Notebook on a nanobody against a RimI-like acetylase from Granulicella

The target is a ribosomal protein S18 acetylase RimI-like enzyme from Granulicella.

Target sequence: MPFDEISLRRATVDDAPALSIVGAGTTLETFAGLVDGQSLLQHCEKNHSVAAYNNYLTTPDTQAWLAVMQPGNAPIGYILVTPPDLPLDDITPDDIELKRIYLFARFQGTGTGRLLMNKAVEIARESRKKRLLLGVNAENEQALSFYYRNGFTKAGVRKFQVGDTLCDDFILAHPL

Starting nanobody, numbered straight along the chain: EVQLVESGGGLVQAGGSLRLSCVASGISISGRRLAWYRQPPGNERDWVATIFKRYTYYADSVKGRFTVSRDNAKNTLYLQMNSLEPEDTATYYCWDQRDEIWGQGTLVTVSS

A model of the two together, with the target as the first chain:
């Protein structure tokens, strides 16, 4: 596997179909066995549609970046960074949210996850933010371990709707 | 079922005012990041204004003329539009970021 051929690039509206596919694919891979399958499919159809990603790509202060594999630029992972919308009492305009960070399992352990996280932190710092926030399913042990290693700590909890399933999430914070 | 329903659009002369409403059902709007977008005829949907908690944000083209607000008791988002210009003619949509839900839209036509 030629891991040296992985690169990050900022998505444009032309990338909404790629984000839809990689978003749905990585979501299915991540949550299979944690969330009811019908709920997971409903979530992918609604929240990982081409239309959903078009909307994000045209929203102010929102960026998506793709991890792509050479040759051919196949999408293998992505991040989505947005203004915050998490139920924490102390959120201010100085906060920013890593709304999504996903990478297909085949490419985990290659340093690509850290490249994606570093890009999210870079975006936050370039935007002069003080704190990077995210929500994560409380049962996603692999993701929690990854975030804790990358300087996040628990800041709160939330309920998160996936299709007809209501999930328990932690809210994590990274000082910048 | 989660729904957002806009109302208050119509025909208004340049310099006039309108107030748009977006009533939510199936969710509470309290504390959420909610936005107004508009789609001028034959064009793409453009961001107009956002409210999140006590914070409000506006596109440069509407700053000082439009005000976004909400009434949590009525579960309703508002857009007060003053000093309307023909360029404000569009279908206006409300949007809930958390659940990624759009309303059906309400048409505003500003005549010269």
């Amino acid at each position: 596997m030629p891991f040296d051929e992985i690169s990050l690039r900022r998505a444009t509206v032309d990338d909404a179909p790629a984000l839809s596919i990689v978003g749905a694919g990585t979501t299915l891979e991540t949550f299979a066995g944690l969330v009811d399958g019908q709920s997971l499919l409903q979530h992918c159809e609604k929240n990982h549609s081409v239309a959903a990603y078009n909307n994000y790509l045209t929203t102010p202060d929102t960026q998506a970046w793709l991890a792509v594999m050479q040759p051919g630029n196949a999408p293998i992972g992505y991040i989505l960074v947005t203004p915050p919308d998490l139920p924490l009492d102390d959120i201010t305009p100085d906060d920013i949210e890593l709304k999504r960070i996903y990478l297909f399992a085949r490419f985990q352990g290659t340093g690509t996850g850290r490249l994606l996280m570093n890009k999210a932190v870079e975006i936050a710092r370039e935007s002069r933010k003080k704190r990077l926030l995210l929500g994560v399913n409380a049962e996603n042990e692999q993701a929690l371990s990854f975030y804790y290693r990358n300087g996040f700590t628990k800041a709160g909890v939330r309920k998160f709707q996936v299709g007809d399933t209501l999930c328990d999430d932690f809210i994590l914070a990274h000082p910048l | 079922e989660v729904q957002l329903v806009e109302s208050g659009g119509g025909l208004v002369q340049a310099g006039g005012s309108l107030r748009l409403s977006c009533v939510a059902s199936g969710i509470s709007i309290s504390g959420r990041r909610l936005a107004w977008y508009r789609q001028p005829p034959g064009n793409e949907r453009d961001w107009v204004a956002t409210i999140f908690k006590r914070y409000t944000y506006y596109a440069d083209s509407v700053k000082g003329r439009f005000t976004v607000s909400r009434d949590n008791a009525k579960n309703t988002l508002y857009l007060q539009m003053n000093s309307l210009e023909p360029e404000d003619t569009a279908t206006y949509y409300c949007w809930d970021q958390r659940d990624e839900i759009w309303g059906q839209g309400t048409l505003v036509t500003v005549s010269s």

Every structure and every verdict on binding below is computed from a modelled interface, and none has been measured.

The first candidate carries one mutation in CDR3 of the binder, isoleucine 101 to glycine. It is favored by the calculation, by a plain margin, and becomes the parent. In the starting design Ile101 rests against the target's Lys46; Gly101 has no side chain and only grazes that lysine. Elsewhere, the side chain of the binder's Arg98 gains a hydrogen bond to the backbone of the target's Asp85. A likely reason is that a greasy side chain gains little beside a charged lysine, so little is given up by removing it.

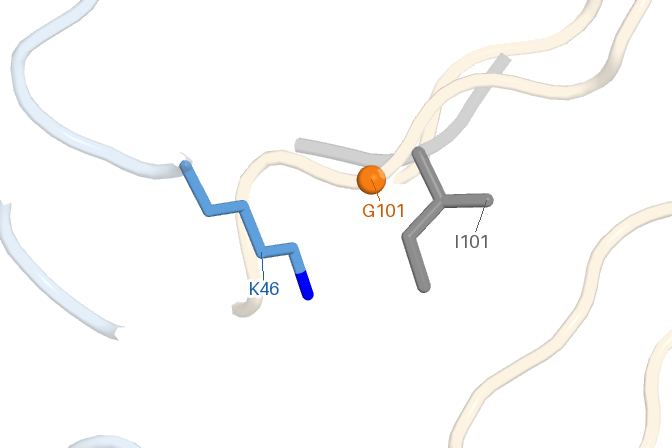
Isoleucine 101 to glycine in close-up, with the old side chain gray, the new residue orange and the target's Lys46 blue. In every panel, a dashed line is a polar contact in that particular model; only those that persist from model to model count as bonds in the text.

Next comes glutamate 100 to aspartate, also in CDR3. The modelled interaction gets weaker, and the parent stays. In the parent, Glu100 hydrogen-bonds to the target's Asn47 and Tyr56, lies against Tyr56 and Lys99, and forms a salt bridge with Arg100. For Asp100 the model gives no placement that can be trusted, so its contacts can't be listed. Aspartate keeps the negative charge but is shorter, which suggests that reach matters here as well as charge.

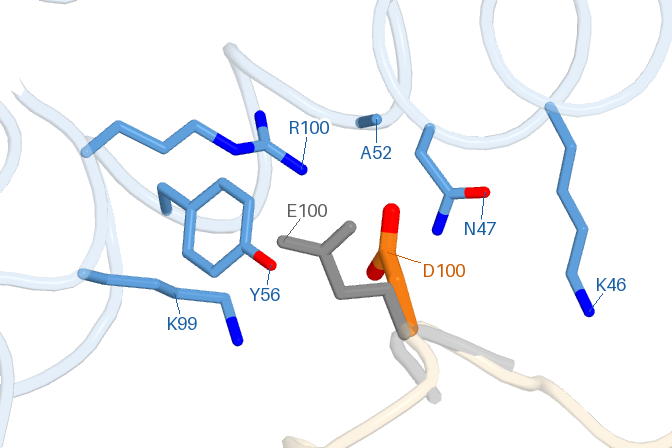
Glutamate 100 to aspartate in close-up, with the target's Lys46, Asn47, Ala52, Tyr56, Lys99 and Arg100.

The same position is tried again with glutamate 100 to histidine. This candidate falls far behind the parent in the prediction and is not carried forward. The contacts at stake are the same: hydrogen bonds to the target's Asn47 and Tyr56, and the salt bridge with its Arg100. The model again finds no reliable pose. Histidine cannot supply a negative charge, and the probable cost is the loss of a partner for the target's basic Arg100.

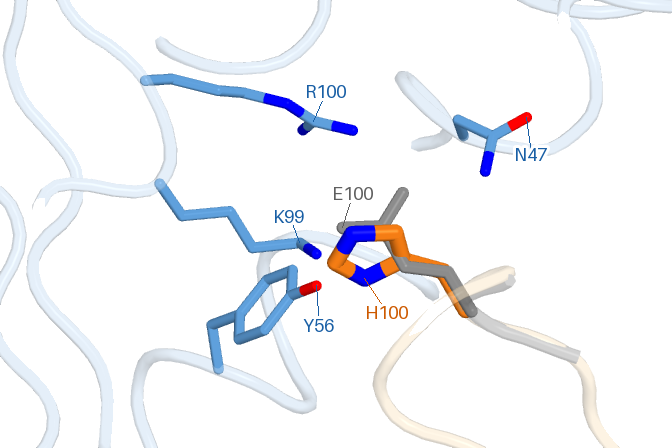
Glutamate 100 to histidine, with the variant laid onto the earlier design's pose and the target's Asn47, Tyr56, Lys99 and Arg100 shown.

Another CDR3 position is changed in the next candidate, tryptophan 95 to serine. Predicted affinity is much lower, and the parent is kept. Trp95 lies against the target's Tyr56, one aromatic residue beside another. Ser95 has no dependable modelled position. Serine is small and polar, so it presumably cannot replace the broad nonpolar surface that tryptophan offers to Tyr56.

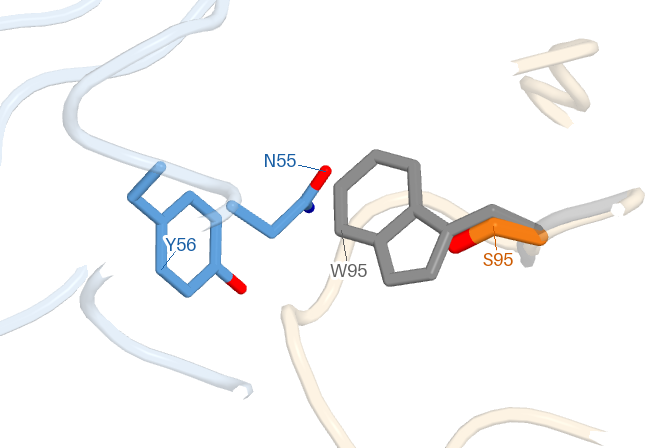
Tryptophan 95 to serine, with the variant laid onto the earlier design's pose and the target's Asn55 and Tyr56 shown.

The work moves to CDR1 with serine 28 to threonine. The prediction puts this candidate about level with the parent, which stays in place. Neither Ser28 nor Thr28 holds a lasting contact with the target. The one recorded difference lies elsewhere: the side chain of the binder's Arg98 loses its hydrogen bond to the backbone of the target's Asp85. The two residues are alike in polarity and differ by one methyl group, which fits the lack of any real change.

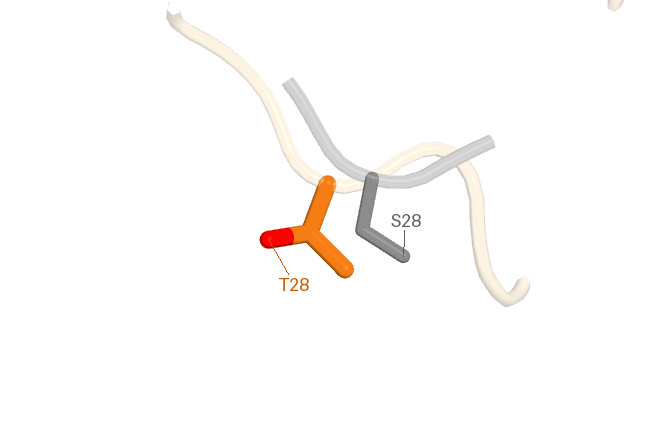
Serine 28 to threonine in close-up; no target residue is close enough to be drawn.

Position 100 returns with glutamate 100 to leucine. The mutation is strongly disfavored by the calculation, and the parent is unchanged. Glu100 still has the target's Asn47 and Tyr56 as hydrogen-bond partners and Arg100 as its opposite charge, while Leu100 yields no trustworthy pose. Leucine is close to glutamate in size but has neither charge nor hydrogen-bonding groups in its side chain, so filling the space does not appear to be enough.

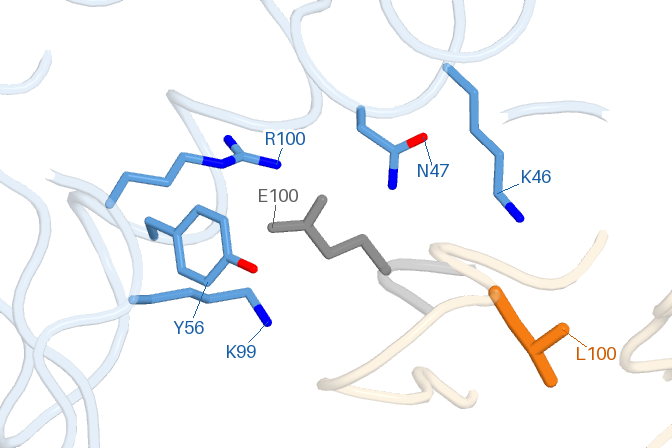
Glutamate 100 to leucine, with the variant laid onto the earlier design's pose and the target's Lys46, Asn47, Tyr56, Lys99 and Arg100 shown.

Two mutations come together in the next candidate: phenylalanine 52 to leucine in CDR2 and aspartate 99 to tyrosine in CDR3. The pair is computed to be highly unfavorable, and the parent remains. Phe52 rests on the target's Pro84 and Ile91, and Asp99 makes a hydrogen bond through its own backbone to the target's Asn47. Neither new residue is placed with any confidence. Leucine lacks the aromatic ring that Phe52 offers to the proline, but the two changes were not separated, so the loss cannot be assigned to either.

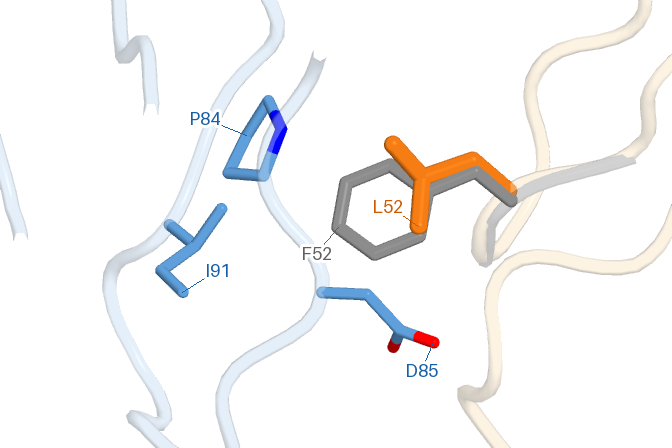
Phenylalanine 52 to leucine, with the variant laid onto the earlier design's pose and the target's Pro84, Asp85 and Ile91 shown.

Arginine 98 to tyrosine, in CDR3, is the next mutation. It comes out far behind in the prediction, and the parent holds. Arg98 is devoted to the target's Asp85: it forms a salt bridge with it, lies against it, and hydrogen-bonds to it through both its backbone and its side chain. Tyr98 has no pose worth reading. Tyrosine is large and can hydrogen-bond, but it carries no positive charge, and that is the probable shortfall opposite an aspartate.

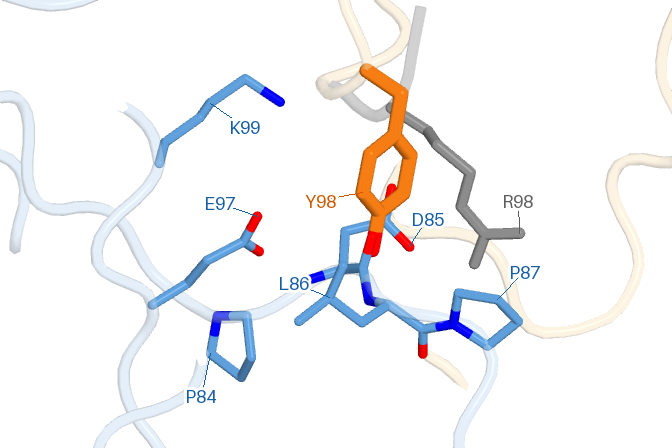
Arginine 98 to tyrosine, with the variant laid onto the earlier design's pose and the target's Pro84, Asp85, Leu86, Pro87, Glu97 and Lys99 shown.

Back in CDR1, glycine 31 to serine is tested. There is no meaningful change in predicted affinity, and the parent stays. Gly31 sits at the edge of the interface, just within touching distance of the target's Asp85, and Ser31 does the same. A small polar side chain at this margin seems to add nothing the model values and to disturb nothing either.

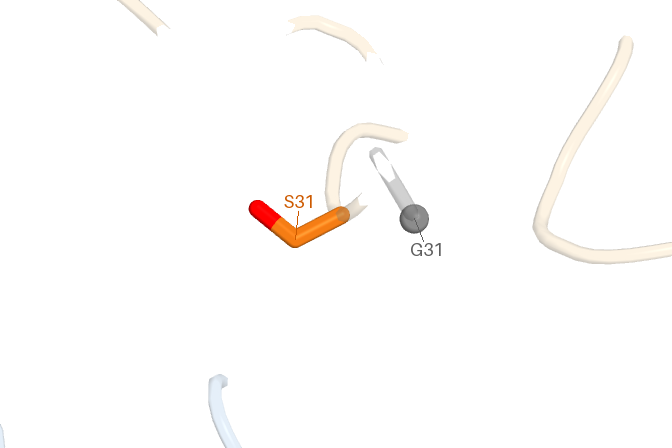
Glycine 31 to serine in close-up; no target residue is close enough to be drawn.

Position 98 is revisited with arginine 98 to methionine. The modelled interaction gets much weaker, so the parent is retained. The salt bridge and hydrogen bonds to the target's Asp85 are again what Arg98 provides, and Met98 has no credible placement. Methionine is long but uncharged, which, like the tyrosine result, suggests that the positive charge is what counts beside Asp85.

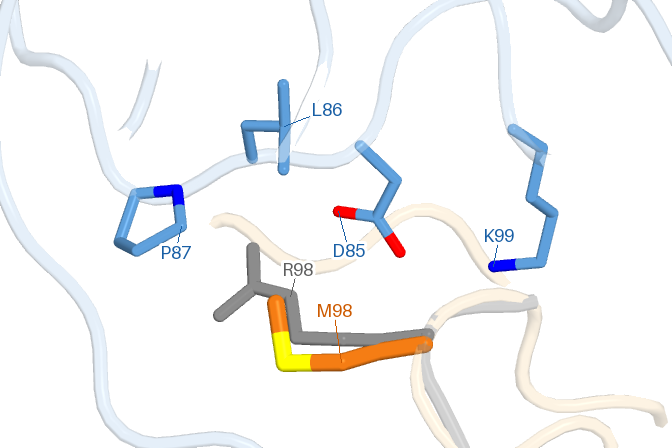
Arginine 98 to methionine, with the variant laid onto the earlier design's pose and the target's Asp85, Leu86, Pro87 and Lys99 shown.

A CDR2 mutation follows, arginine 54 to aspartate. It is favored by the calculation by a large margin and becomes the new parent, which now carries Gly101 and Asp54. Neither Arg54 nor Asp54 keeps a steady contact with the target, and no other contact is recorded as changing. The mutation reverses the side chain's charge, but the contacts do not explain why that should help so much.

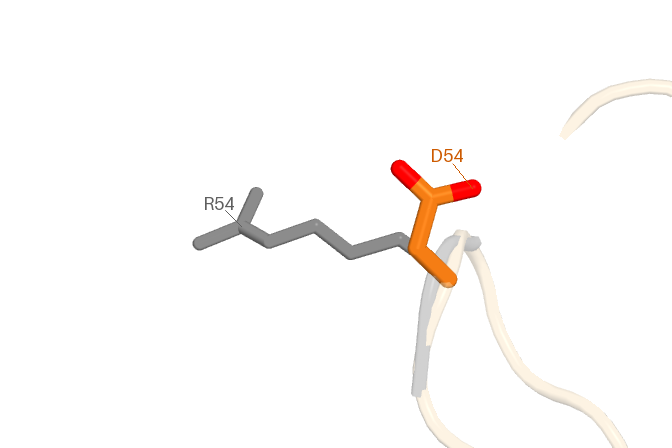
Arginine 54 to aspartate in close-up; no target residue is close enough to be drawn.

Next to it in CDR2, tyrosine 55 is changed to serine. The candidate is disfavored by the calculation, and the parent does not change. Tyr55 lies against the target's Pro93; Ser55 has no steady contact there. The binder's Phe52 also loses its contact with the target's Pro84, while Arg98 gains a hydrogen bond from its backbone to Lys99. An aromatic ring suits a proline surface, and serine is probably too small and too polar to take its place.

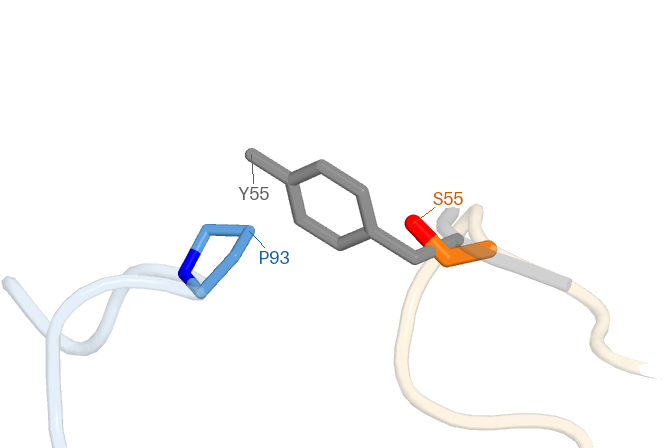
Tyrosine 55 to serine in close-up, with the target's Pro93.

Two mutations are then combined, arginine 33 to serine in CDR1 and tyrosine 55 to leucine in CDR2. Predicted affinity drops by a wide margin, and the parent stays. Arg33 lies along the target's Pro83 and Asp85 and hydrogen-bonds to Asp85 through its own backbone, while Tyr55 covers Pro93. The model cannot place either replacement reliably. Serine removes a positive charge near Asp85 and leucine removes an aromatic ring, but how much each contributes is unknown.

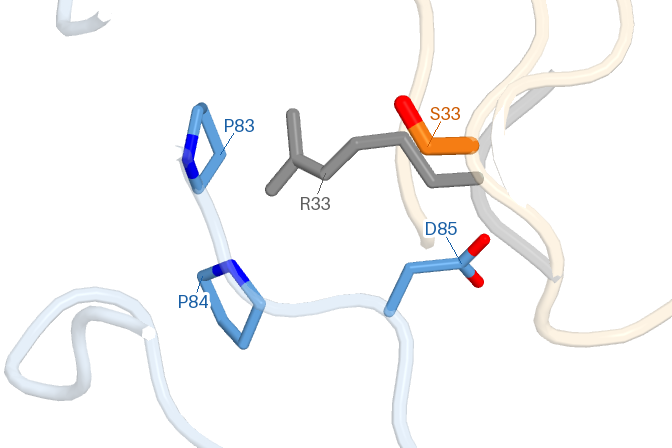
Arginine 33 to serine in close-up, with the target's Pro83, Pro84 and Asp85.

Another pair follows: phenylalanine 52 to tryptophan in CDR2 and glutamine 97 to phenylalanine in CDR3. Together they come out plainly ahead in the prediction, and this candidate becomes the parent. Trp52 keeps the contacts of Phe52 with the target's Pro84, Ile91 and Thr92 and adds Pro93. Gln97 gives up its side-chain hydrogen bonds to Thr82 and to the backbone of Pro83; Phe97 rests instead on Tyr56 and Thr59, and its backbone bonds to Tyr56 and Lys99. Around them, Arg33 regains contact with Pro84 and Trp95 reaches Ala52 and Asn55, while Arg98 loses its backbone hydrogen bond to Asp85 and Glu100 its contact with Lys99. More aromatic surface against prolines and a tyrosine is a reasonable explanation, though the share of each mutation is not known.

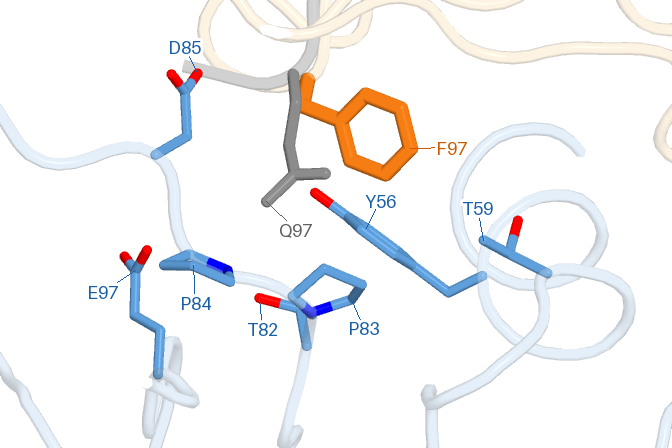
Glutamine 97 to phenylalanine in close-up, with the target's Tyr56, Thr59, Thr82, Pro83, Pro84, Asp85 and Glu97.

From this parent, glycine 31 to methionine in CDR1 is paired with tryptophan 52 to leucine in CDR2. The pair is strongly disfavored by the calculation and is dropped. Trp52 covers the target's Pro84, Ile91, Thr92 and Pro93, whereas Leu52 grazes only Ile91. Met31 loses even the slight touch that Gly31 has with Asp85. Arg33 also comes away from Pro84, although Arg98 regains its backbone hydrogen bond to Asp85. The lost aromatic surface at position 52 is a likely contributor, but Met31 may share in the result.

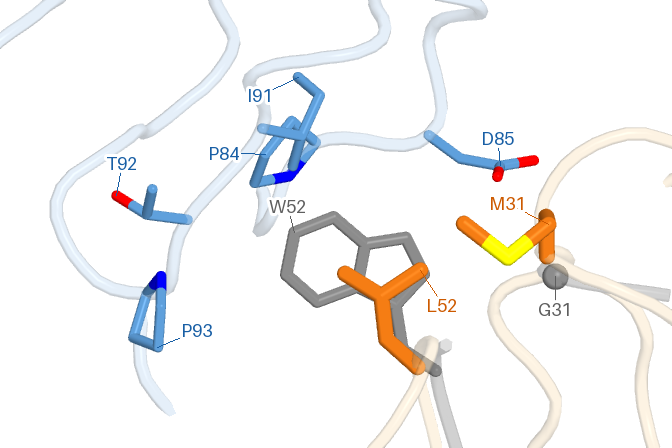
Tryptophan 52 to leucine and glycine 31 to methionine in close-up, with the target's Pro84, Asp85, Ile91, Thr92 and Pro93.

Arginine 33 to glutamine and tyrosine 55 to glycine are made together next. The modelled interaction gets far weaker, and the parent stands. Arg33 touches the target's Pro83, Pro84 and Asp85, with hydrogen bonds from its side chain to the backbone of Pro84 and from its backbone to Asp85; Tyr55 rests on Pro93. Neither Gln33 nor Gly55 gets a convincing pose. Glutamine is polar but uncharged and glycine has no side chain, so both sites lose something, in proportions that cannot be told apart.

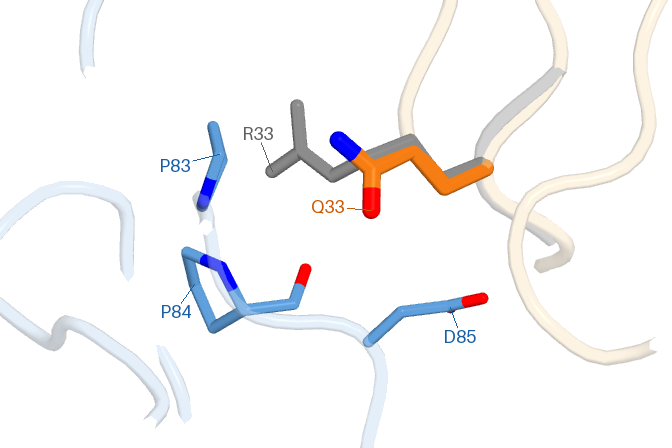
Arginine 33 to glutamine, with the variant laid onto the earlier design's pose and the target's Pro83, Pro84 and Asp85 shown.

The next candidate joins tyrosine 57 to alanine in CDR2 with glutamate 100 to aspartate in CDR3. It falls behind in the prediction, and the parent is kept. This time Asp100 is placed clearly, and it keeps Glu100's hydrogen bonds and contacts with the target's Asn47 and Tyr56 and its salt bridge with Arg100. Tyr57 gives up only a slight touch on Pro93. Elsewhere, Arg98 loses its side-chain bond to the backbone of Asp85, and Asp99 trades its salt bridge with Lys46 for a backbone hydrogen bond to it. Those losses may contribute, but the contacts at the two mutated positions do not account for the result.

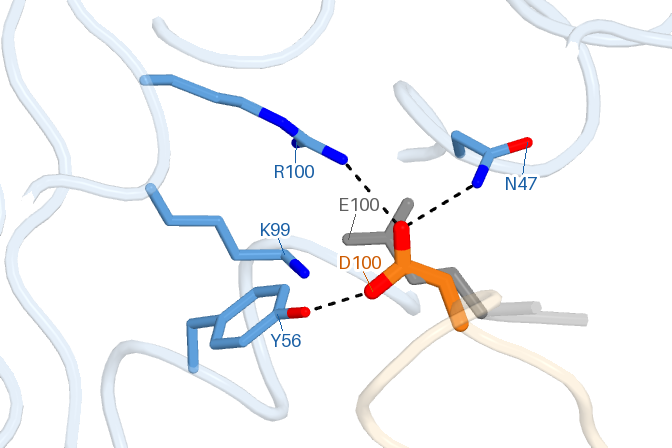
Glutamate 100 to aspartate in close-up, with the target's Asn47, Tyr56, Lys99 and Arg100.

Glutamate 100 to leucine is now tried on the current parent. It is computed to be unfavorable, and the parent is not replaced. The hydrogen bonds to the target's Asn47 and Tyr56 and the salt bridge with Arg100 all disappear, leaving Leu100 with a faint touch on Lys46 and Asn47. Trp102 gains contact with Ala52, but Trp95 loses it, Phe97 leaves Tyr56, and Asp99 loses its salt bridge with Lys46. An uncharged side chain again seems unable to do glutamate's work here.

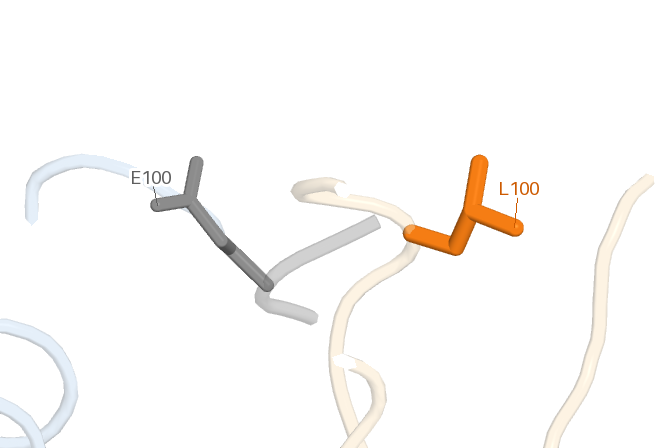
Glutamate 100 to leucine, with the old binder laid onto the new pose; no target residue is close enough to be drawn.

The best design overall is therefore the parent with Trp52, Asp54, Phe97 and Gly101, and its predicted affinity is far higher than that of the starting nanobody.

Final sequence: EVQLVESGGGLVQAGGSLRLSCVASGISISGRRLAWYRQPPGNERDWVATIWKDYTYYADSVKGRFTVSRDNAKNTLYLQMNSLEPEDTATYYCWDFRDEGWGQGTLVTVSS

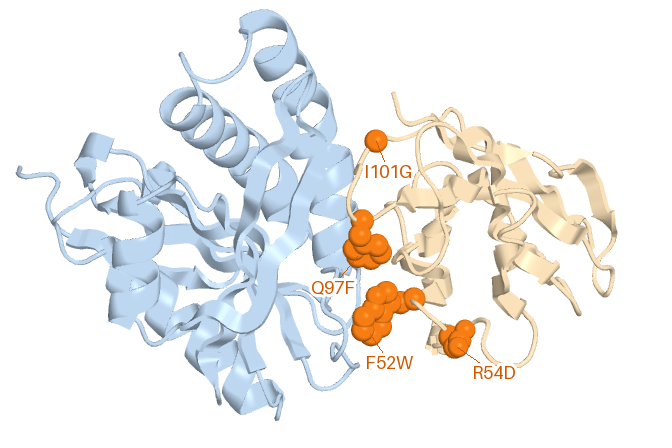
The whole final complex, with the target pale blue, the binder pale orange and the side chains that differ from the start as orange spheres.

Taken together, the predictions favor a binder that matches charge with charge and covers the target's prolines and Tyr56 with aromatic rings. Position 98 wants arginine for the target's Asp85, since both uncharged replacements do far worse. Position 100 wants glutamate for Asn47, Tyr56 and Arg100: histidine and leucine both lose, and aspartate trails even though it keeps the charge. Position 95 favors tryptophan over serine beside Tyr56. Position 55 favors tyrosine over serine at Pro93, and arginine 33 looks worth keeping near Pro84 and Asp85, although it was only ever changed together with position 55. A large aromatic at position 52 is favored and leucine is best avoided, with the caution that every test there included a second mutation. Phenylalanine at 97 is supported only alongside Trp52. Glycine is preferred to isoleucine at 101, near Lys46, and aspartate to arginine at 54, for reasons the contacts do not show. Small changes at 28 and 31, at the edge of the site, make little difference. What to avoid, on these predictions, is putting an uncharged side chain where the target presents Asp85 or Arg100, or a small polar one where it presents Tyr56 or Pro93.